# Shaping a minibinder against a head-tail adaptor protein

Our target is a head-tail adaptor protein from unclassified Muribaculaceae: MKAGNLKPLLRVYRPVHTTDPGTGADRTVWERGRVILAERVRHTSTARVENRELFTDYRAEYRLRIQHRLTDTMRVEDTATGTLYAIVGIFPDPANGMLRISCERVND

We start from this 82-residue minibinder: SHHNVDLKNQPLDEALEFEEDGIEVFVVLESITDDGKLGRVYIYLKDKNTGELFGPTVLVYRPETKEYEFSGHTITLTIRVN

Backbone model:
Amino acid sequence: MKAGNLKPLLRVYRPVHTTDPGTGADRTVWERGRVILAERVRHTSTARVENRELFTDYRAEYRLRIQHRLTDTMRVEDTATGTLYAIVGIFPDPANGMLRISCERVND
Amino acid sequence: SHHNVDLKNQPLDEALEFEEDGIEVFVVLESITDDGKLGRVYIYLKDKNTGELFGPTVLVYRPETKEYEFSGHTITLTIRVN
């Protein structure tokens, strides 16, 4: 329906919790998923202007089809910018078959 | 170069992807009929060096071979939806 604005934009990463066989310690490995169709929602005019720094990629919002099963434990990479985000909000719009996610940059 | 792309059992809106000669190719099954005989397929091409994105090209149905020229390269795809 609205595929004209969607493009292959977000790569999904899923957490996988494992036990290190050498040490027995728990660890999280990020499983690299597929690229999904999405649209970046409204942005460049919201560059954060502070006394000292400009943060244009700290936060982002994306629109995508509602069938995607995203959770706030997952991360997405914006493949146009290379920026890795944590998902901090998920807002369904079932009347339009869409999903909006709010994202914040991951500082790993 | 020639790529055979099998979309059988592929989740909708998730891209199968591959790369050749600095060109990323995304093949997405957007929808399929209840009997599984006809699918709507989106194809995107991305130049990894420039970030230029071409598409979607929309294909509908059974196996089809398509040839694309993009960024000075030729990519040939044969696509199956069932």

The site combines strands and loops. The target's strands offer hydrophobic V35 and L37 along with the charged R11, R34 and R65, while its loops contribute K7, P8 and T79. The binder meets them with a loop and several strands of its own. As we go, residues belong to the binder unless I assign them to the target.

Nothing here is measured: the structures are predicted, and each effect comes from comparing how those modelled interfaces are rated. Every mutant is built on the best design so far and judged against it.

## The binder's strands and neighbouring loop

We begin with Q to L at position 10, E to M at 17, K to M at 46 and L to F at 53. Q10 hydrogen-bonds to target R34, E17 forms a salt bridge with target R11, K46 bonds to the backbone of target T79, and L53 rests on target K7 and P8. Predicted binding is weaker, and the complex has no reliable arrangement. Trading polar partners for hydrophobic ones probably costs something, though we cannot single out one substitution.

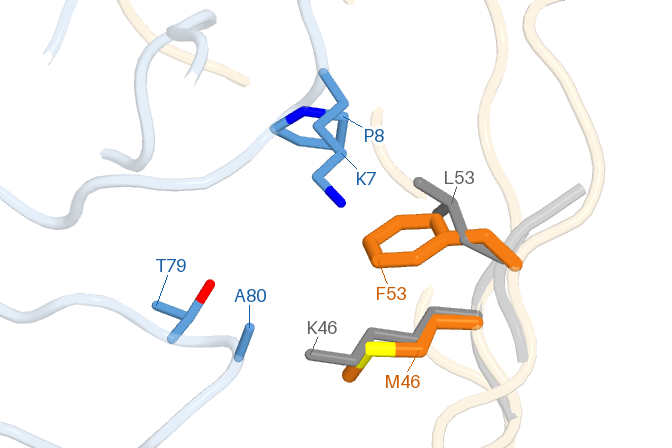
L to F at 53 and K to M at 46 are overlaid on the earlier pose near target K7, P8, T79 and A80, with old side chains gray, new ones orange and target residues blue. Each close-up shows one of several predicted models, with close polar atoms joined by dashes; the description keeps to bonds found in a majority of the models.

Next we pair E to N at position 17 with F to Q at 26. The glutamate reaches target R11, and the phenylalanine, on the third strand, covers target P8 and V35. Computed binding goes down sharply, leaving the binder's placement uncertain. Both amides are neutral and polar, so they presumably replace neither the charge nor the ring.

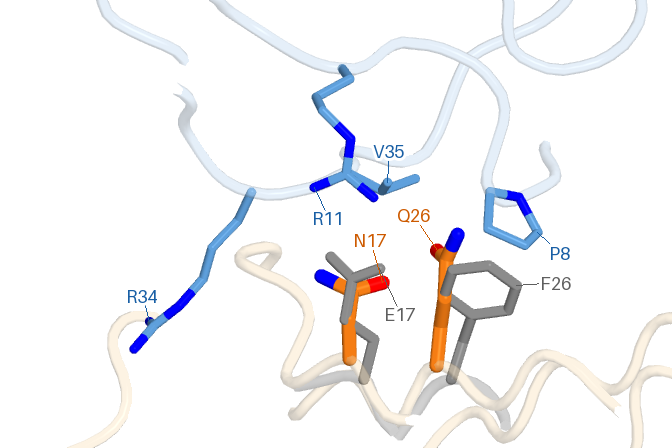
F to Q at 26 and E to N at 17 are overlaid on the earlier pose beside target P8, R11, R34 and V35.

What about F to T at position 26 alone, changing just the ring over target P8 and V35? This mutant ranks far lower and cannot be placed with confidence. Threonine is likely too short and polar to cover that hydrophobic patch.

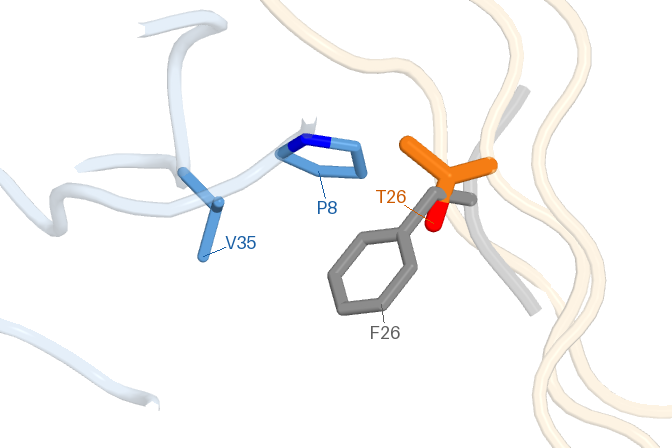
F to T at 26 appears with target P8 and V35.

Now take L to Q at position 12, a loop residue that only grazes target Q67 and H68. Predicted binding is about the same, and we keep the leucine. Glutamine grazes the same residues, suggesting that little depends on this side chain in this pose.

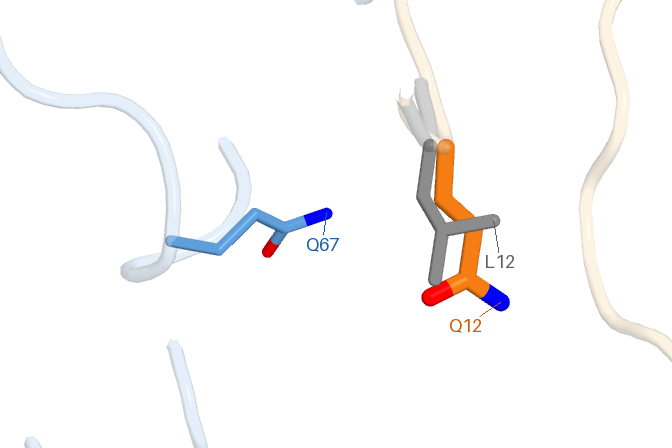
L to Q at 12 is shown beside target Q67.

Back on the second strand, E to A at position 17 changes the partner of target R11. The mutant is predicted to bind much more weakly, with no dependable pose. Since this substitution stands alone, it suggests that the salt bridge is an anchor.

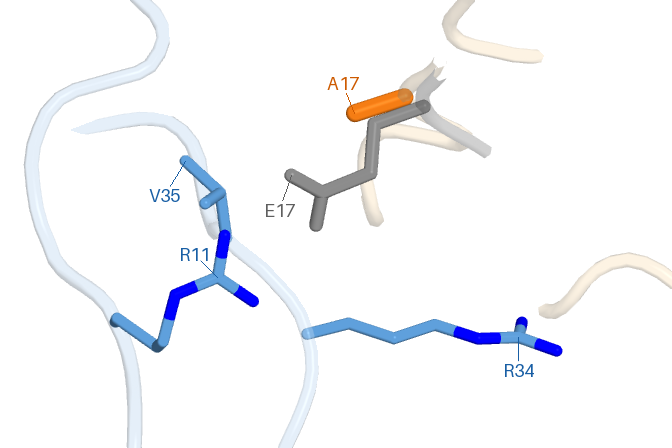
E to A at 17 appears with target R11, R34 and V35.

## In and around the contact face

Consider N to D at position 4 with L to M at 45. Neither original residue keeps a steady contact with the target. Computed binding goes up, and this becomes the best design so far. The new residues make no lasting contact either, so the interface does not explain the gain.

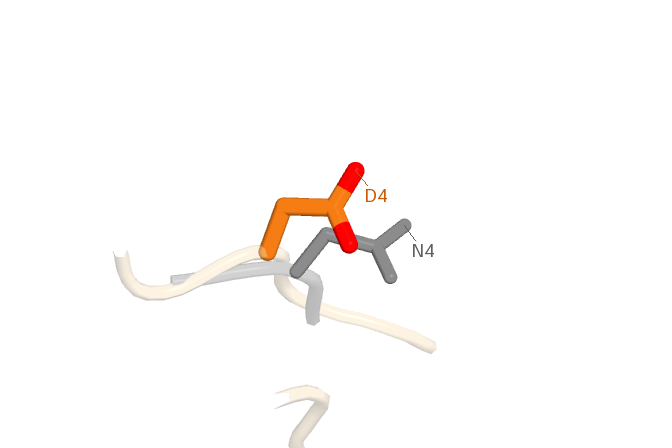
N to D at 4 is shown, with no target residue close enough to draw.

On that background come H to F at position 3, L to K at 16, T to S at 33 and Y to F at 44. Y44 lies against target K7, P8 and L37, L16 brushes target R34, and the others have no regular partner. The mutant ranks lower. Contacts at these positions are unchanged, and E17 even gains contact with target V35, so the cause is unclear.

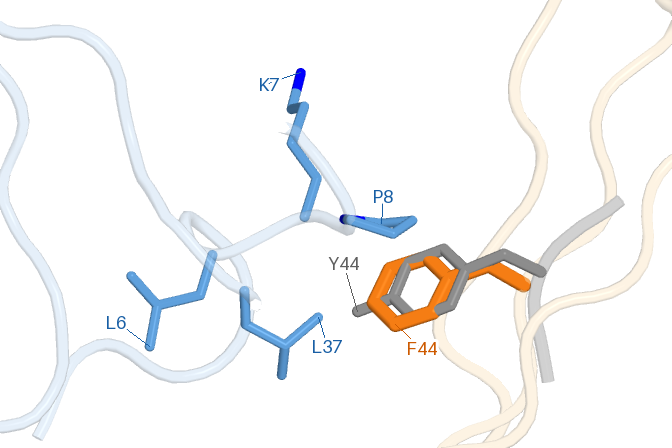
Y to F at 44 is shown among target L6, K7, P8 and L37.

Next come Q to A at position 10, which hydrogen-bonds to target R34, and F to Y at 26, over target P8 and V35. The pair is expected to reduce affinity. Tyrosine keeps the ring's contacts, but alanine loses the bond. Elsewhere Y42 gains target P8, while E30 loses its salt bridge to target R65, Y44 leaves target L37 and L53 leaves target K7. Those losses may account for the result, and either substitution could be responsible.

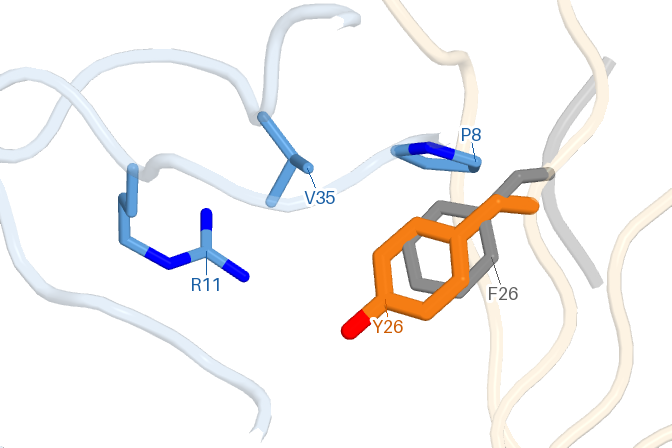
F to Y at 26 appears with target P8, R11 and V35.

F to Y at position 18 adds a hydroxyl to a second-strand residue with no consistent target contact. Predicted binding is stronger, so we carry Y18 forward. It does not engage the target either, and Y44 loses contact with target L37, which leaves the improvement unexplained.

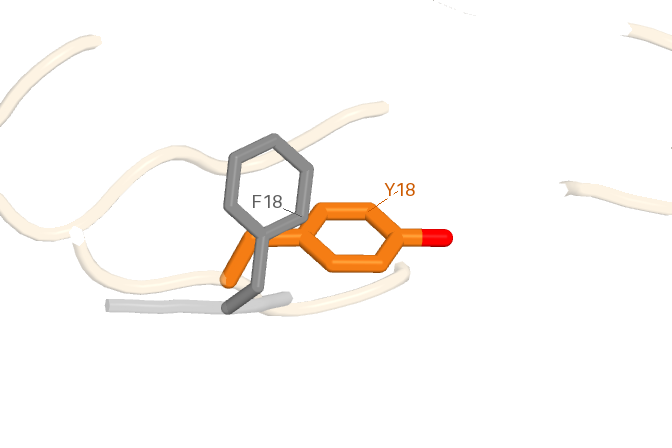
F to Y at 18 is shown, with no target residue within drawing range.

## The loop beside the target's strands

Here we make D to S at position 13 and E to K at 14. D13 lies against target L37 and R65, sharing a backbone hydrogen bond with the leucine and a salt bridge with the arginine. E14 skims target R34, V35, I36 and H68. Computed binding falls steeply, and no trustworthy pose emerges. Removing two negative charges and adding a positive one probably suits these arginines poorly.

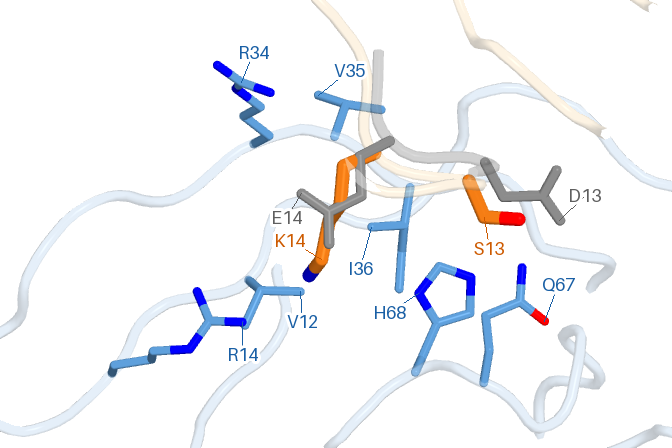
D to S at 13 and E to K at 14 are overlaid on the earlier pose near target residues including R34, V35, I36 and H68.

## The fourth strand and its surroundings

Now we take Y to F at position 44 by itself, where tyrosine touches target K7 and P8. This mutant is predicted to bind more tightly and becomes the best design so far. The pose shifts, putting F44 against target L9 and A80. L12 now meets target R65, E14 meets target R34, and F26 trades target P8 for target L9. Q10 loses its bond to target R34, and E30 its bridge to target R65. Without the hydroxyl, the ring may settle more easily among nonpolar neighbours. Notice that this substitution also belonged to an earlier group that ranked lower: a group's result need not hold for each member.

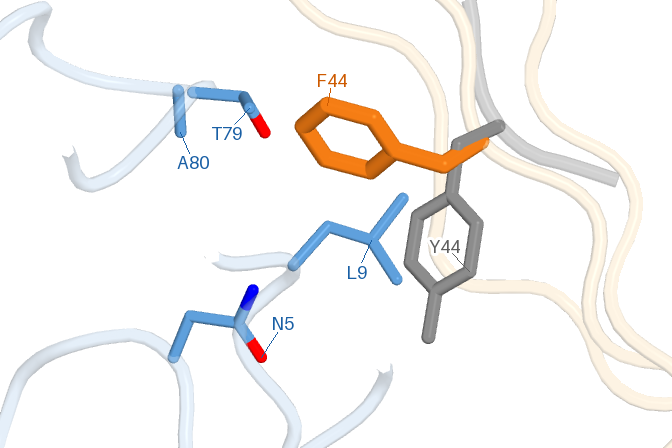
Y to F at 44 appears near target N5, L9, T79 and A80, with the old binder overlaid on the new pose.

K to L at position 37 changes a binder loop residue that has no steady partner on the target. Predicted binding is far weaker. Leucine finds no partner either, yet the pose shifts: Q10, F26 and E30 recover their earlier contacts, while L12, E14 and F26 lose those just gained. The effect seems indirect, perhaps through which pose is preferred.

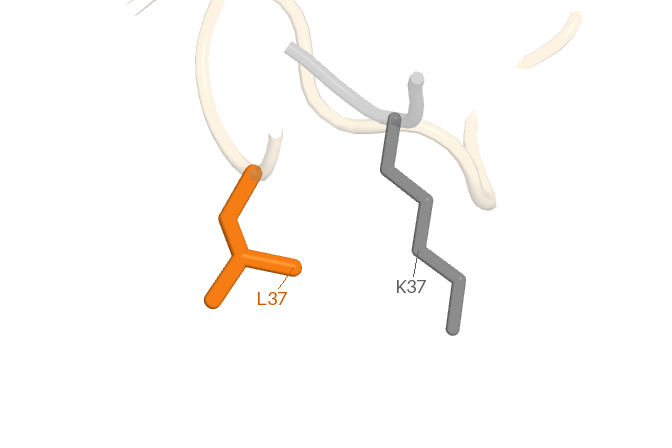
K to L at 37 is shown with the old binder overlaid on the new pose and no target residue near enough to draw.

The next mutant combines H to F at position 3, K to L at 37, F to K at 44 and P to V at 56. F44 sits against target L9 and A80, P56 touches target N5, and the other two lack steady contacts. It ranks higher, and we keep all four substitutions. K44 stays against target L9 and hydrogen-bonds to the backbone of target K7, while the other new residues hold no lasting contact. Lysine plausibly offers both a hydrocarbon stem for packing and an amine for a backbone carbonyl, but its contribution is not isolated. Nor do the contacts explain why leucine at 37 is now tolerated.

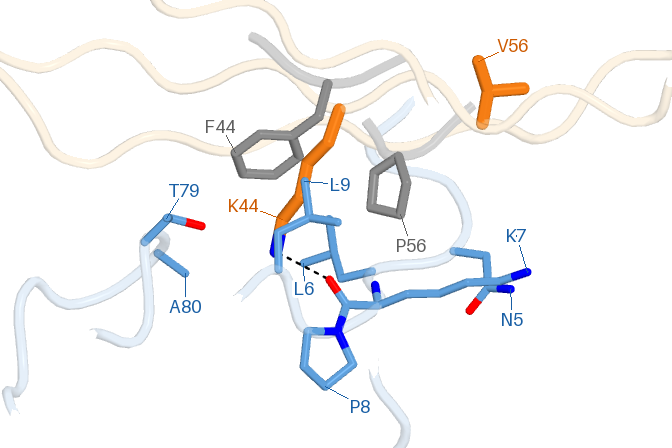
F to K at 44 and P to V at 56 appear with target N5 through L9, T79 and A80.

## Along the target's amino terminus

On the fifth strand, F to Y at position 54 alters a ring that rests on target M1. Computed binding hardly moves, and F54 stays. Tyrosine makes only glancing contact with target L6, so the contact with target M1 appears dispensable.

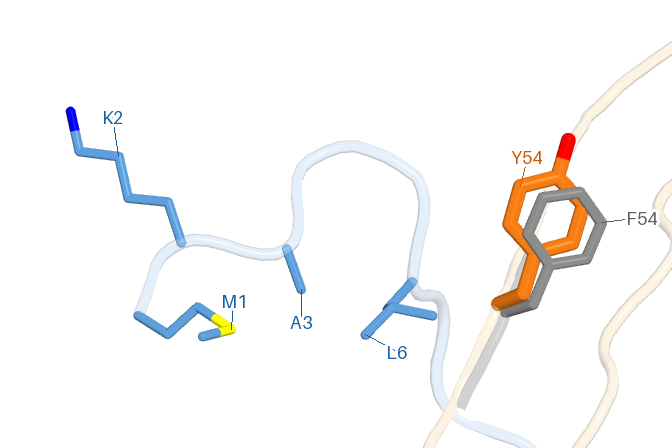
F to Y at 54 is shown with target M1, K2, A3 and L6.

Next door, G to A at position 55 adds a methyl group where glycine just reaches target L6. The mutant ranks about level, so we retain glycine. Alanine sits more fully against target L6, apparently without adding much.

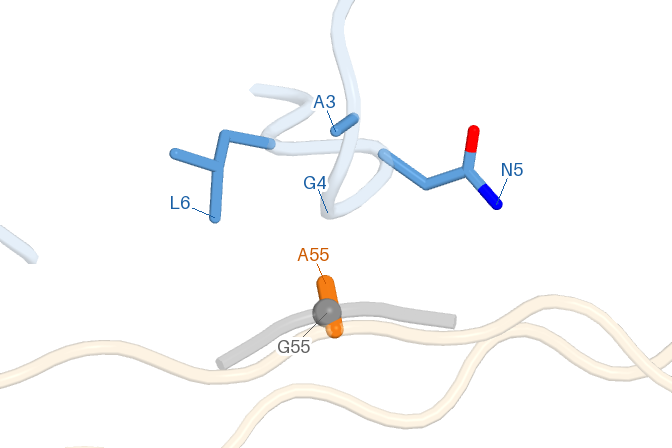
G to A at 55 appears beside target A3, G4, N5 and L6.

## Around the target's V35 and L37

Now consider A to R at position 15. The alanine nestles against target V35, and their backbones share a hydrogen bond. The substitution is expected to reduce affinity greatly, and the binder's position becomes uncertain. Arginine may be too bulky for such a close approach, and its charge may be unwelcome near the target's arginines.

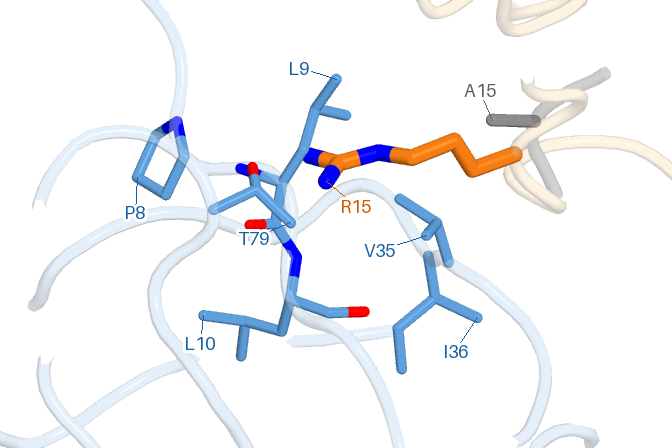
A to R at 15 is overlaid on the earlier pose near target residues including L9, V35 and I36.

Then we combine A to V at position 15, E to Q at 17, Y to E at 42 and L to N at 53. A15 and E17 both touch target V35, with E17 also bridging to target R11. Y42 lies against target K7 and L37 and bonds to that lysine's backbone, while L53 contacts target L6 and A80. Predicted binding is much weaker, with no convincing pose. Every mutant that removes E17 has ranked lower, making the lost charge a suspect, but crowding at 15 or lost packing at 42 and 53 could contribute.

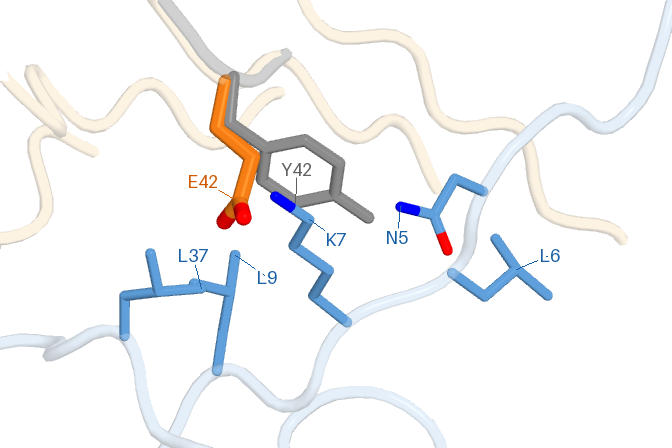
Y to E at 42 is overlaid on the earlier pose among target N5, L6, K7, L9 and L37.

Another mutant carries F to Y at position 26, G to A at 55, E to D at 69 and T to E at 78. F26 covers target L9, V35 and T79, G55 brushes target L6, and the others have no steady contact. Computed binding is essentially unchanged, and we adopt none of them. Y26 keeps the same partners, A55 grazes target N5 and L6, and D69 and E78 remain unengaged. In this setting, position 26 seems to accept either ring.

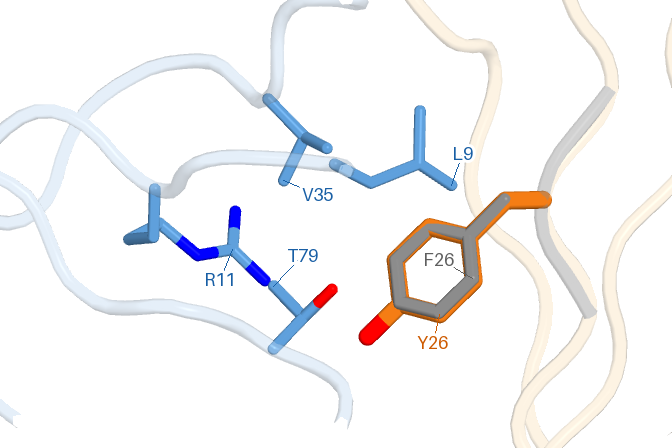
F to Y at 26 appears with target L9, R11, V35 and T79.

## The interface as a whole

The best design overall carries H to F at position 3, N to D at 4, F to Y at 18, K to L at 37, Y to K at 44, L to M at 45 and P to V at 56. It is predicted to bind far more tightly than the starting design, with a confidently modelled interface.

Here is its sequence: SHFDVDLKNQPLDEALEYEEDGIEVFVVLESITDDGLLGRVYIKMKDKNTGELFGVTVLVYRPETKEYEFSGHTITLTIRVN

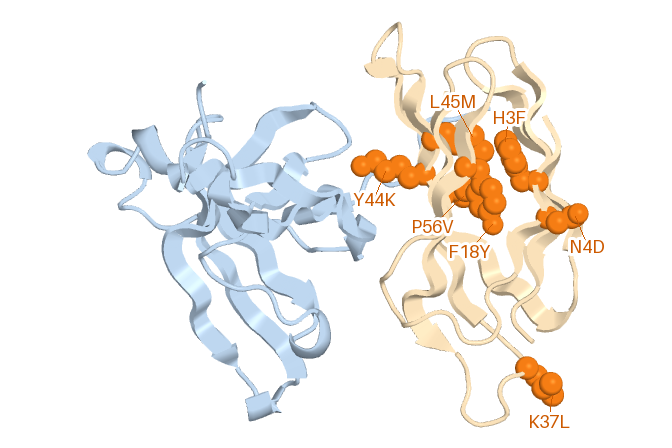
The whole final complex shows the target in pale blue, the binder in pale orange and the side chains that differ from the start as orange spheres.

So what does this target want? The predictions favor acidic side chains facing its basic ones: E17 at target R11, which has the most direct support, D13 at target R65 and, in the final model, E30 at target K7. They favor a small residue at 15, where the loop pairs its backbone with target V35, and an aromatic ring at 26 over target L9, V35 and T79.

Around that core, the final model places V28 and Y42 against target L37, and L53 against target L6 and A80. Y42, K44 and K46 supply hydrogen bonds to the backbone of the target's loops. At 44, phenylalanine ranks above tyrosine, and lysine is favored in the company of its fellow substitutions.

The predictions argue against neutralizing E17, putting a nonaromatic polar residue at 26, placing arginine at 15, or making the acidic pair at 13 and 14 more positive. They also argue against assuming that positions without target contacts are free to change, since their computed effects can be large and can depend on the rest of the sequence.